Minibinder mutations against a Comamonadaceae tetratricopeptide repeat protein

Target, a tetratricopeptide repeat protein from Comamonadaceae (possibly one domain of it): MDPRAQKEAQLTEALNAYAEGQFDEAIVKLTPLADAPELPLTLQIKARKFMAFSHCAAGRPRPCRQQFELALEQDPTFQLTEAEKGHPVWGREFINARNAARSKRNTRKTS

Starting minibinder: SEIKKIIEKAKKIFESLDVSEERKKKIFAILDGKIENREELKKALLSAANLWWFYAQEEGEKNPNEILEKVLEEFEKLLQ

The predicted pose of the binder on its target:
Amino acid sequence: MDPRAQKEAQLTEALNAYAEGQFDEAIVKLTPLADAPELPLTLQIKARKFMAFSHCAAGRPRPCRQQFELALEQDPTFQLTEAEKGHPVWGREFINARNAARSKRNTRKTS
Amino acid sequence: SEIKKIIEKAKKIFESLDVSEERKKKIFAILDGKIENREELKKALLSAANLWWFYAQEEGEKNPNEILEKVLEEFEKLLQ
Repeated sequence: MDPRAQKEAQLTEALNAYAEGQFDEAIVKLTPLADAPELPLTLQIKARKFMAFSHCAAGRPRPCRQQFELALEQDPTFQLTEAEKGHPVWGREFINARNAARSKRNTRKTS
Repeated sequence: SEIKKIIEKAKKIFESLDVSEERKKKIFAILDGKIENREELKKALLSAANLWWFYAQEEGEKNPNEILEKVLEEFEKLLQ
């Protein structure tokens, strides 16, 4: 069995749990995928994005922001869609994560 | 109980929203879970509203963020 195909199937299962409103179960399933070397970066980032969404949807804004920060560390070009950016719960957390990532990068430049 | 009354009012709000009946059942499953206190109620309402947002976006809702914001405002009133 193709190792990438296995990880992609596991990602599908995790996203199905999210789509059922099983946010904690989605996080458990997504965690090993977010840095799985078998997956391309785009799918690793997708896993981390849905971990953030799941934390925010479950009322945990700090873990939500932390996952956005990790996604931006993995890929500084990471973006949310316009609908996702405007989301009244996690839109603010993403803005805060992006600002924190930029501030961290600027601090390293000035040192 | 007061928690059950708030849940029933929240269900009426979701009934008024444009989403398939199958997906409404999944939203209601969150509200029918074990909810014993105000903090659990707040989290369940938030989770149900965010699940609705995901479905609404998939089903082509043009203003999902504006509607979600109004739903969350109504939930804050219920929790007063």

Nothing was measured at the bench; all structures and effects on binding are computed predictions.

1. L68K and E69V were made in the starting binder, where Leu68 lay against target His87 and Pro88, and Glu69 grazed Pro88. Predicted affinity was far lower. The binder could not be placed reliably. Charged lysine may suit those two rings poorly, though the valine could also have contributed.

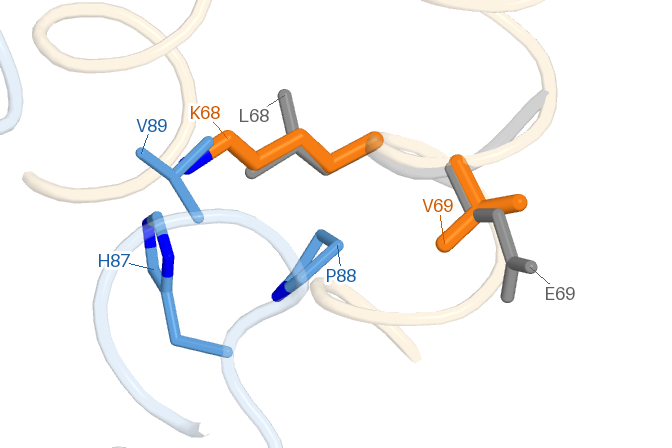
L68K and E69V overlaid on the earlier pose near target His87, Pro88 and Val89, with old side chains gray, new ones orange and target residues blue. Each close-up shows one of several predicted models, with close polar atoms joined by dashes; only those that persist from model to model count as bonds in the text.

2. K26R and S47L came next. Lys26 formed a salt bridge with target Glu20, while Ser47 touched target Phe23 and hydrogen-bonded to the backbone of target Ala57. The pair was predicted to be harmful. Arg26 kept the bridge; Leu47 reached target Phe23 and Ala58 but lost the bonds to Ala57, perhaps because its bulk held the backbones apart.

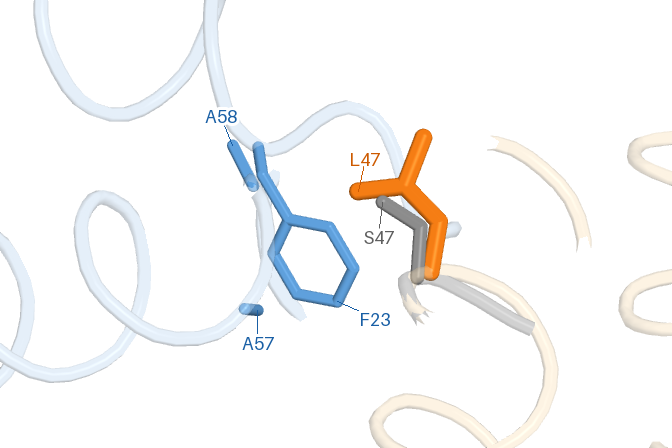
S47L beside target Phe23, Ala57 and Ala58.

3. N50K and Y55R replaced Asn50, which touched target Ala57 and hydrogen-bonded to His87, and Tyr55, which rested on target Ala19 and bonded to its backbone. They were predicted to destabilize the complex severely. No dependable binding mode emerged. Two long, charged side chains may have been hard to accommodate against small nonpolar residues.

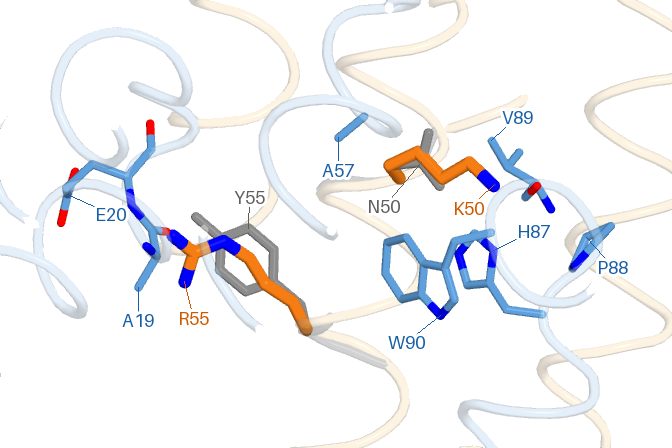
N50K and Y55R overlaid on the earlier pose near target Ala19, Ala57 and His87.

4. N50Y was combined with L51D. Asn50 contacted target Ala57 and His87, and Leu51 covered target Glu20 and Gly21. Predicted affinity fell sharply, and the binder's placement became uncertain. Aspartate might have been repelled by Glu20, or tyrosine might have crowded position 50.

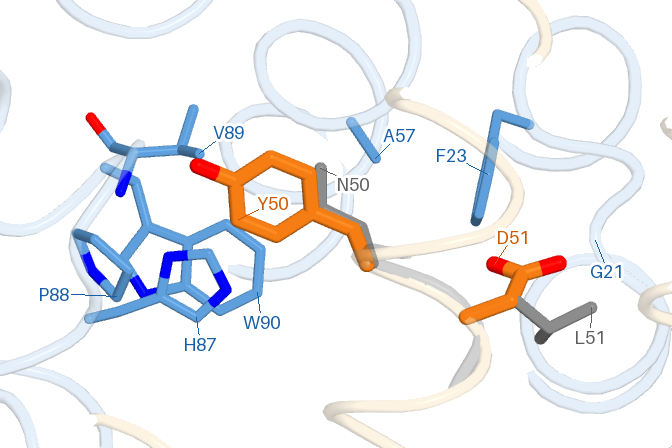
N50Y and L51D overlaid on the earlier pose near target Gly21, Ala57 and His87.

5. F54Y and N65Y introduced two tyrosines. Phe54 sat against target Tyr18 and Ala19; Asn65 hydrogen-bonded to the backbone of target Ala83 and Gly86 and touched Gly86 and Pro88. This design was predicted to be very harmful and gave no trustworthy pose. A bulky ring probably could not reproduce the close backbone bonds of asparagine, although the added hydroxyl at 54 may also have mattered.

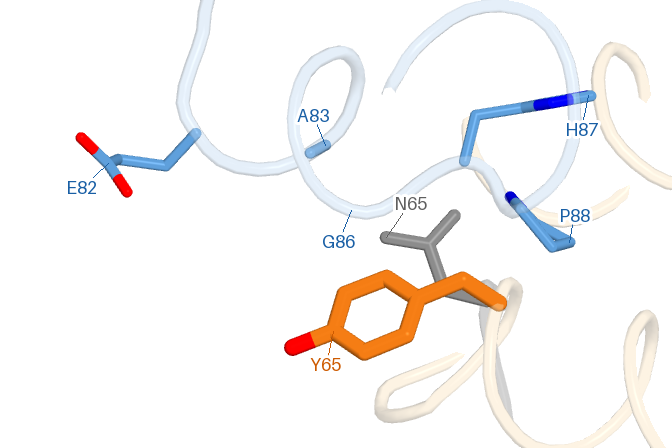
N65Y near target Ala83, Gly86 and Pro88.

6. K26N and L68W altered the lysine paired with target Glu20 and the leucine against target His87 and Pro88. Predicted affinity was much lower. Asn26 still touched Glu20 but could not form a salt bridge. Trp68 kept both partners and binder Leu51 gained target Phe23, but binder Asn65 lost its bond to target Ala83. The lost charge and displacement by the large indole were both plausible causes.

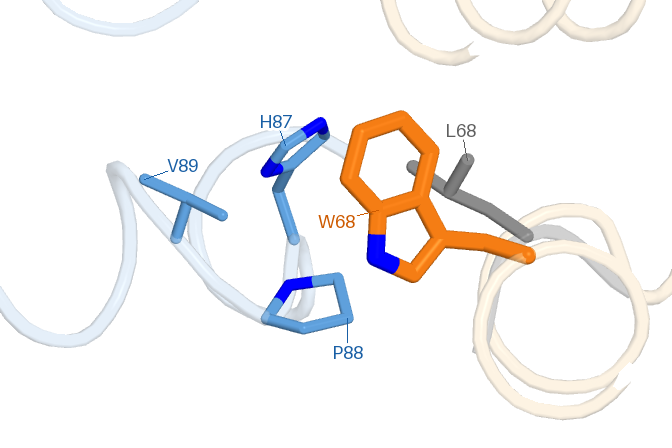
L68W beside target His87, Pro88 and Val89.

7. S47A and Q57K changed Ser47, which met target Phe23 and the Ala57 backbone, and binder Gln57, which brushed target Ala83. They were predicted to stabilize the complex, and this design became the current lead. Ala47 kept Phe23 and the backbone-to-backbone bond with Ala57, giving up serine's additional hydrogen bond; Lys57 still only brushed Ala83. The contacts did not explain the gain, though alanine's preference for helices may have helped.

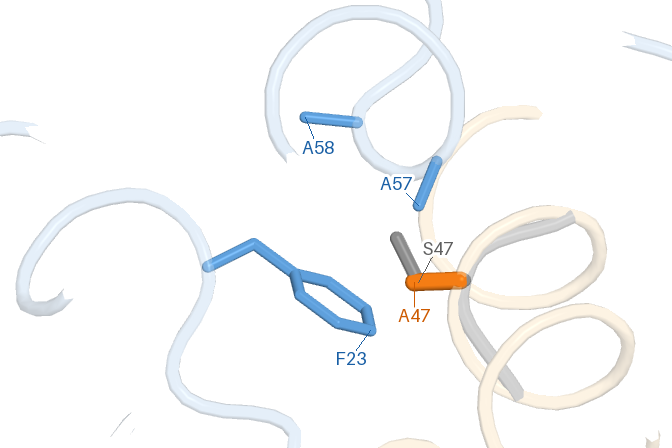
S47A beside target Phe23, Ala57 and Ala58.

8. A47V and N65H were made in the current lead. Ala47 adjoined target Phe23 and Ala57, and Asn65 held the backbone of target Ala83 and Gly86. A large drop in affinity was predicted, with no reliable pose. Branched valine may have been too wide at 47, or histidine may have missed the backbone bonds.

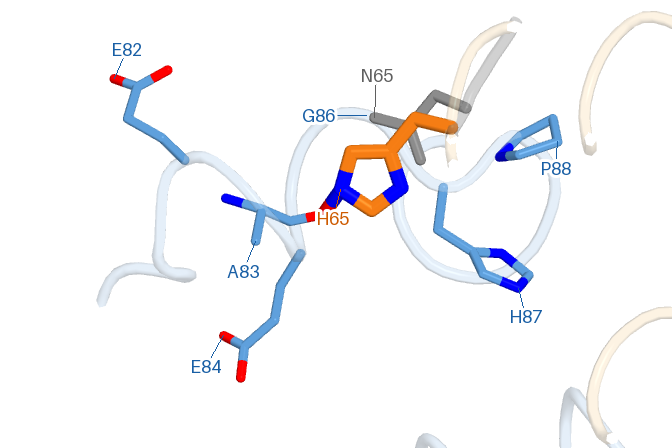
N65H near target Ala83, Gly86 and Pro88.

9. A29K changed a residue with no persistent target contact, and N50V replaced the asparagine that touched target Ala57 and bonded to His87. Predicted affinity was higher, so both joined S47A and Q57K in the current lead. Val50 gave up the hydrogen bond but nestled among target Ala57, Val89 and Trp90, and binder Leu46 gained Val89. Lys29 stayed clear of the target. Better filling of this hydrophobic patch was the likelier explanation, although valine was not tested alone.

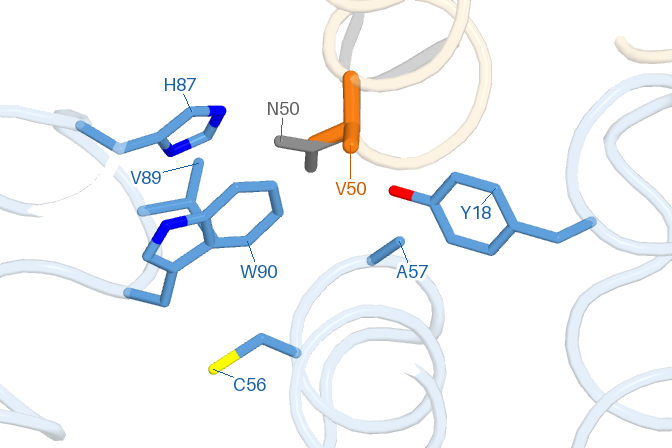
N50V among target Ala57, His87, Val89 and Trp90.

10. Y55L and L68F replaced the tyrosine bonded to the target Ala19 backbone and the leucine against target His87 and Pro88. The complex was predicted to be strongly destabilized. Leu55, lacking a hydroxyl, only skimmed Ala19. Phe68 added target Val89, and binder Leu51 and Phe54 gained target Ala19 and Phe50, respectively. However, binder Leu46 and Val50 both lost Val89, and Leu46 also lost target Ala57. The larger ring may have disturbed that cluster, compounding the missing hydrogen bond.

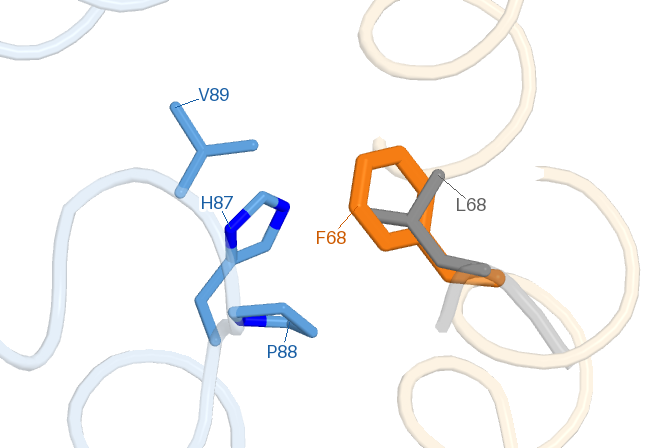
L68F beside target His87, Pro88 and Val89.

11. A47V was paired with N65D. Ala47 touched target Phe23, and Asn65 bonded to the backbone of target Ala83 and Gly86. Predicted affinity was far below that of the current lead, and the pose was unresolved. Aspartate matches asparagine in size but cannot donate hydrogen bonds to backbone carbonyls. That offered one explanation, but Val47, shared with design 8, offered another.

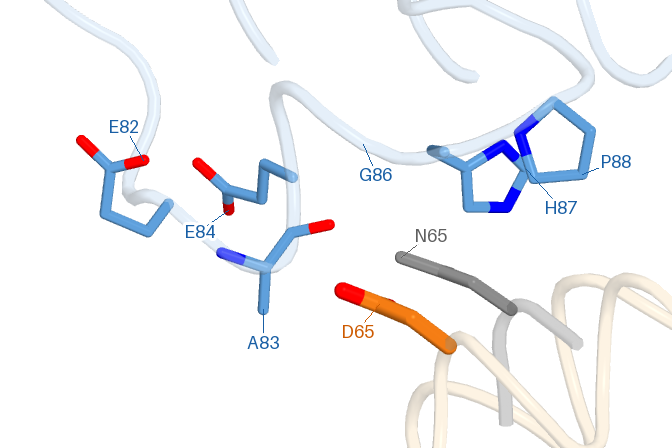
N65D near target Ala83, Gly86 and Pro88.

12. I30K and K57W replaced Ile30, which grazed target Gly21, and binder Lys57, which by now rested on target Ala83. Together they were predicted to be harmless but no more helpful, so the current lead stayed. Lys30 touched Gly21 and hydrogen-bonded to its backbone, while Trp57 kept Ala83. These may be tolerant peripheral positions, or the two effects may have cancelled.

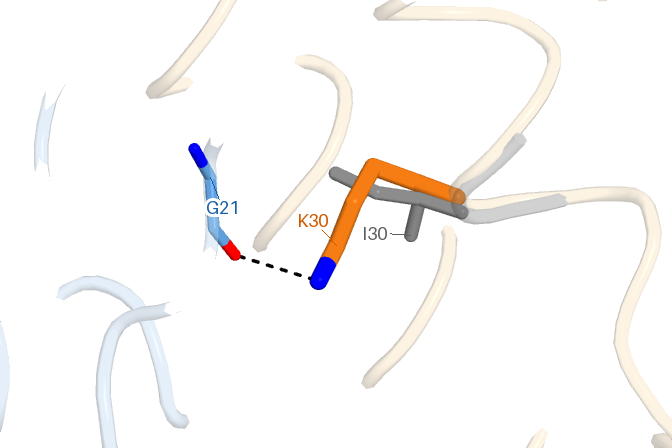
I30K beside target Gly21.

13. K25E changed a residue without lasting target contact, and V50H replaced the valine among target Ala57, Val89 and Trp90. The pair was predicted to be highly harmful. Glu25 remained off the interface. His50 kept all three partners and added a hydrogen bond to target His87, but binder Leu46, Trp53 and Asn65 lost target Val89, Ala83 and Pro88, respectively. The larger polar ring probably loosened the surrounding fit, though the charge reversal could have contributed.

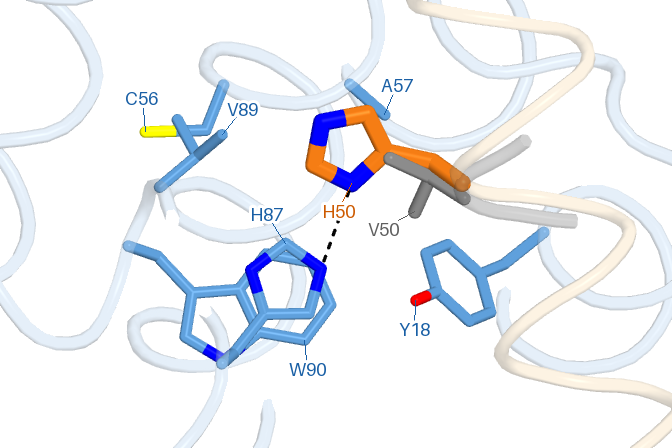
V50H among target Ala57, His87, Val89 and Trp90.

14. L46K and N65Q altered Leu46, which lay against target Ala57 and Val89, and Asn65, which gripped the backbone of target Ala83 and Gly86. Predicted affinity dropped steeply, and no convincing pose was found. Lysine would bring charge to a hydrophobic patch, while glutamine's extra carbon could carry the amide past its partners.

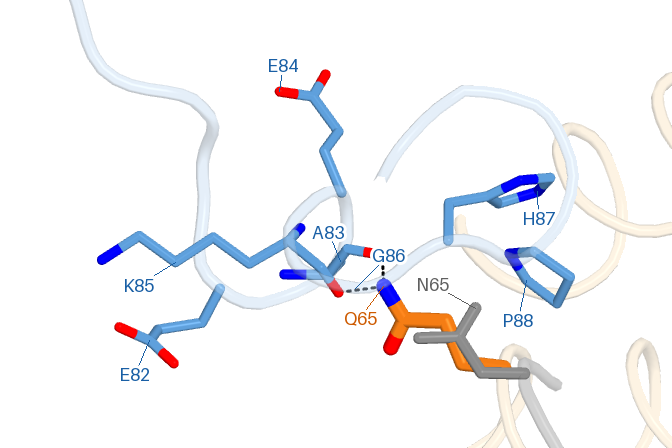
N65Q near target Ala83, Gly86 and Pro88.

15. F54W and K57R enlarged binder Phe54, next to target Tyr18 and Ala19, and binder Lys57, next to target Ala83. They were predicted to destabilize the complex. Both kept their partners, and Trp54 also reached target Phe50. The contacts left the decline unexplained, though the indole may have been a tight fit.

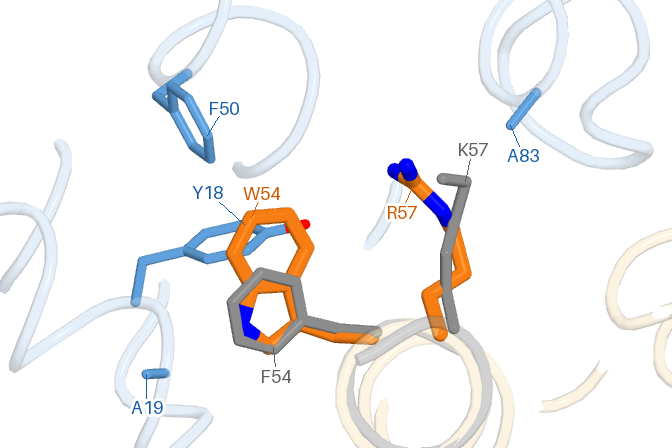
F54W and K57R with target Tyr18, Ala19, Phe50 and Ala83.

16. I7V shortened a residue with no regular target contact, and L46F replaced the leucine against target Ala57 and Val89. Predicted affinity was much lower, and the binder had no well-defined placement. The rigid ring may have crowded the interface, or valine may have weakened the binder's own fold.

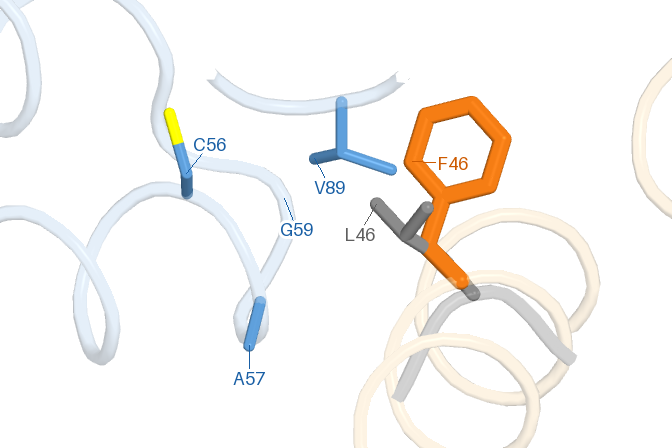
L46F near target Cys56, Ala57, Gly59 and Val89.

17. V50S and K57L changed Val50, set among target Ala57, Val89 and Trp90, and binder Lys57, against target Ala83. The design was predicted to be harmful. Leu57 kept Ala83, but Ser50 retained only Ala57. Binder Leu46 lost target Ala57 and Val89, and binder Asn65 lost its bond to target Gly86, although binder Ala47 regained a backbone bond to Ala57. Small, polar serine probably left the hydrophobic patch underfilled.

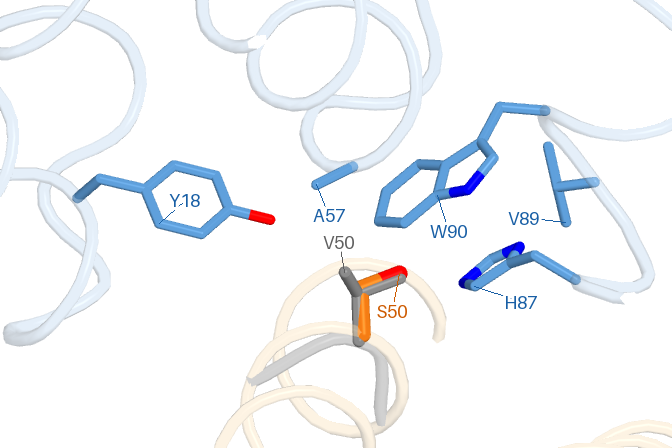
V50S near target Ala57, Val89 and Trp90.

The best overall was design 9, carrying A29K, S47A, N50V and Q57K. It had a confidently modelled interface and far higher predicted affinity than the starting binder.

Final sequence: SEIKKIIEKAKKIFESLDVSEERKKKIFKILDGKIENREELKKALLAAAVLWWFYAKEEGEKNPNEILEKVLEEFEKLLQ

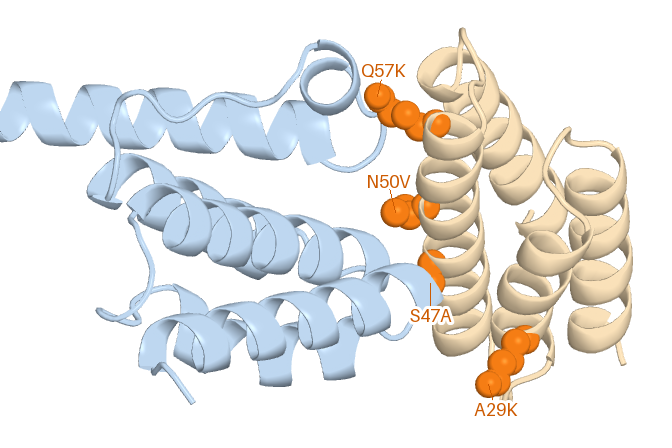
The final complex, with the target pale blue, the binder pale orange and side chains that differ from the start as orange spheres.

The predictions favored modest hydrophobic side chains, binder Leu46 and Val50, against the patch formed by target Ala57, Val89 and Trp90, with small Ala47 beside target Phe23. Nearby, binder Trp53 spanned target Ala83, Glu84, His87 and Trp90, though it was never varied, and binder Leu68 covered His87 and Pro88. Binder Leu51 and Phe54 covered the target stretch from Tyr18 to Gly21.

The favored polar contacts were a positive charge at binder 26 for target Glu20, Tyr55 for the target Ala19 backbone, and the short amide of Asn65 for the backbone of target Ala83 and Gly86. Binder positions 30 and 57 appeared more permissive.

The predictions disfavored designs with extra bulk at binder 46, 47, 50, 54 or 68, charge at 46, 50, 51 or 68, or any tested replacement of Tyr55 or Asn65. An added contact or hydrogen bond did not by itself raise predicted affinity. Because every design carried two mutations, these preferences for single positions remain inferences.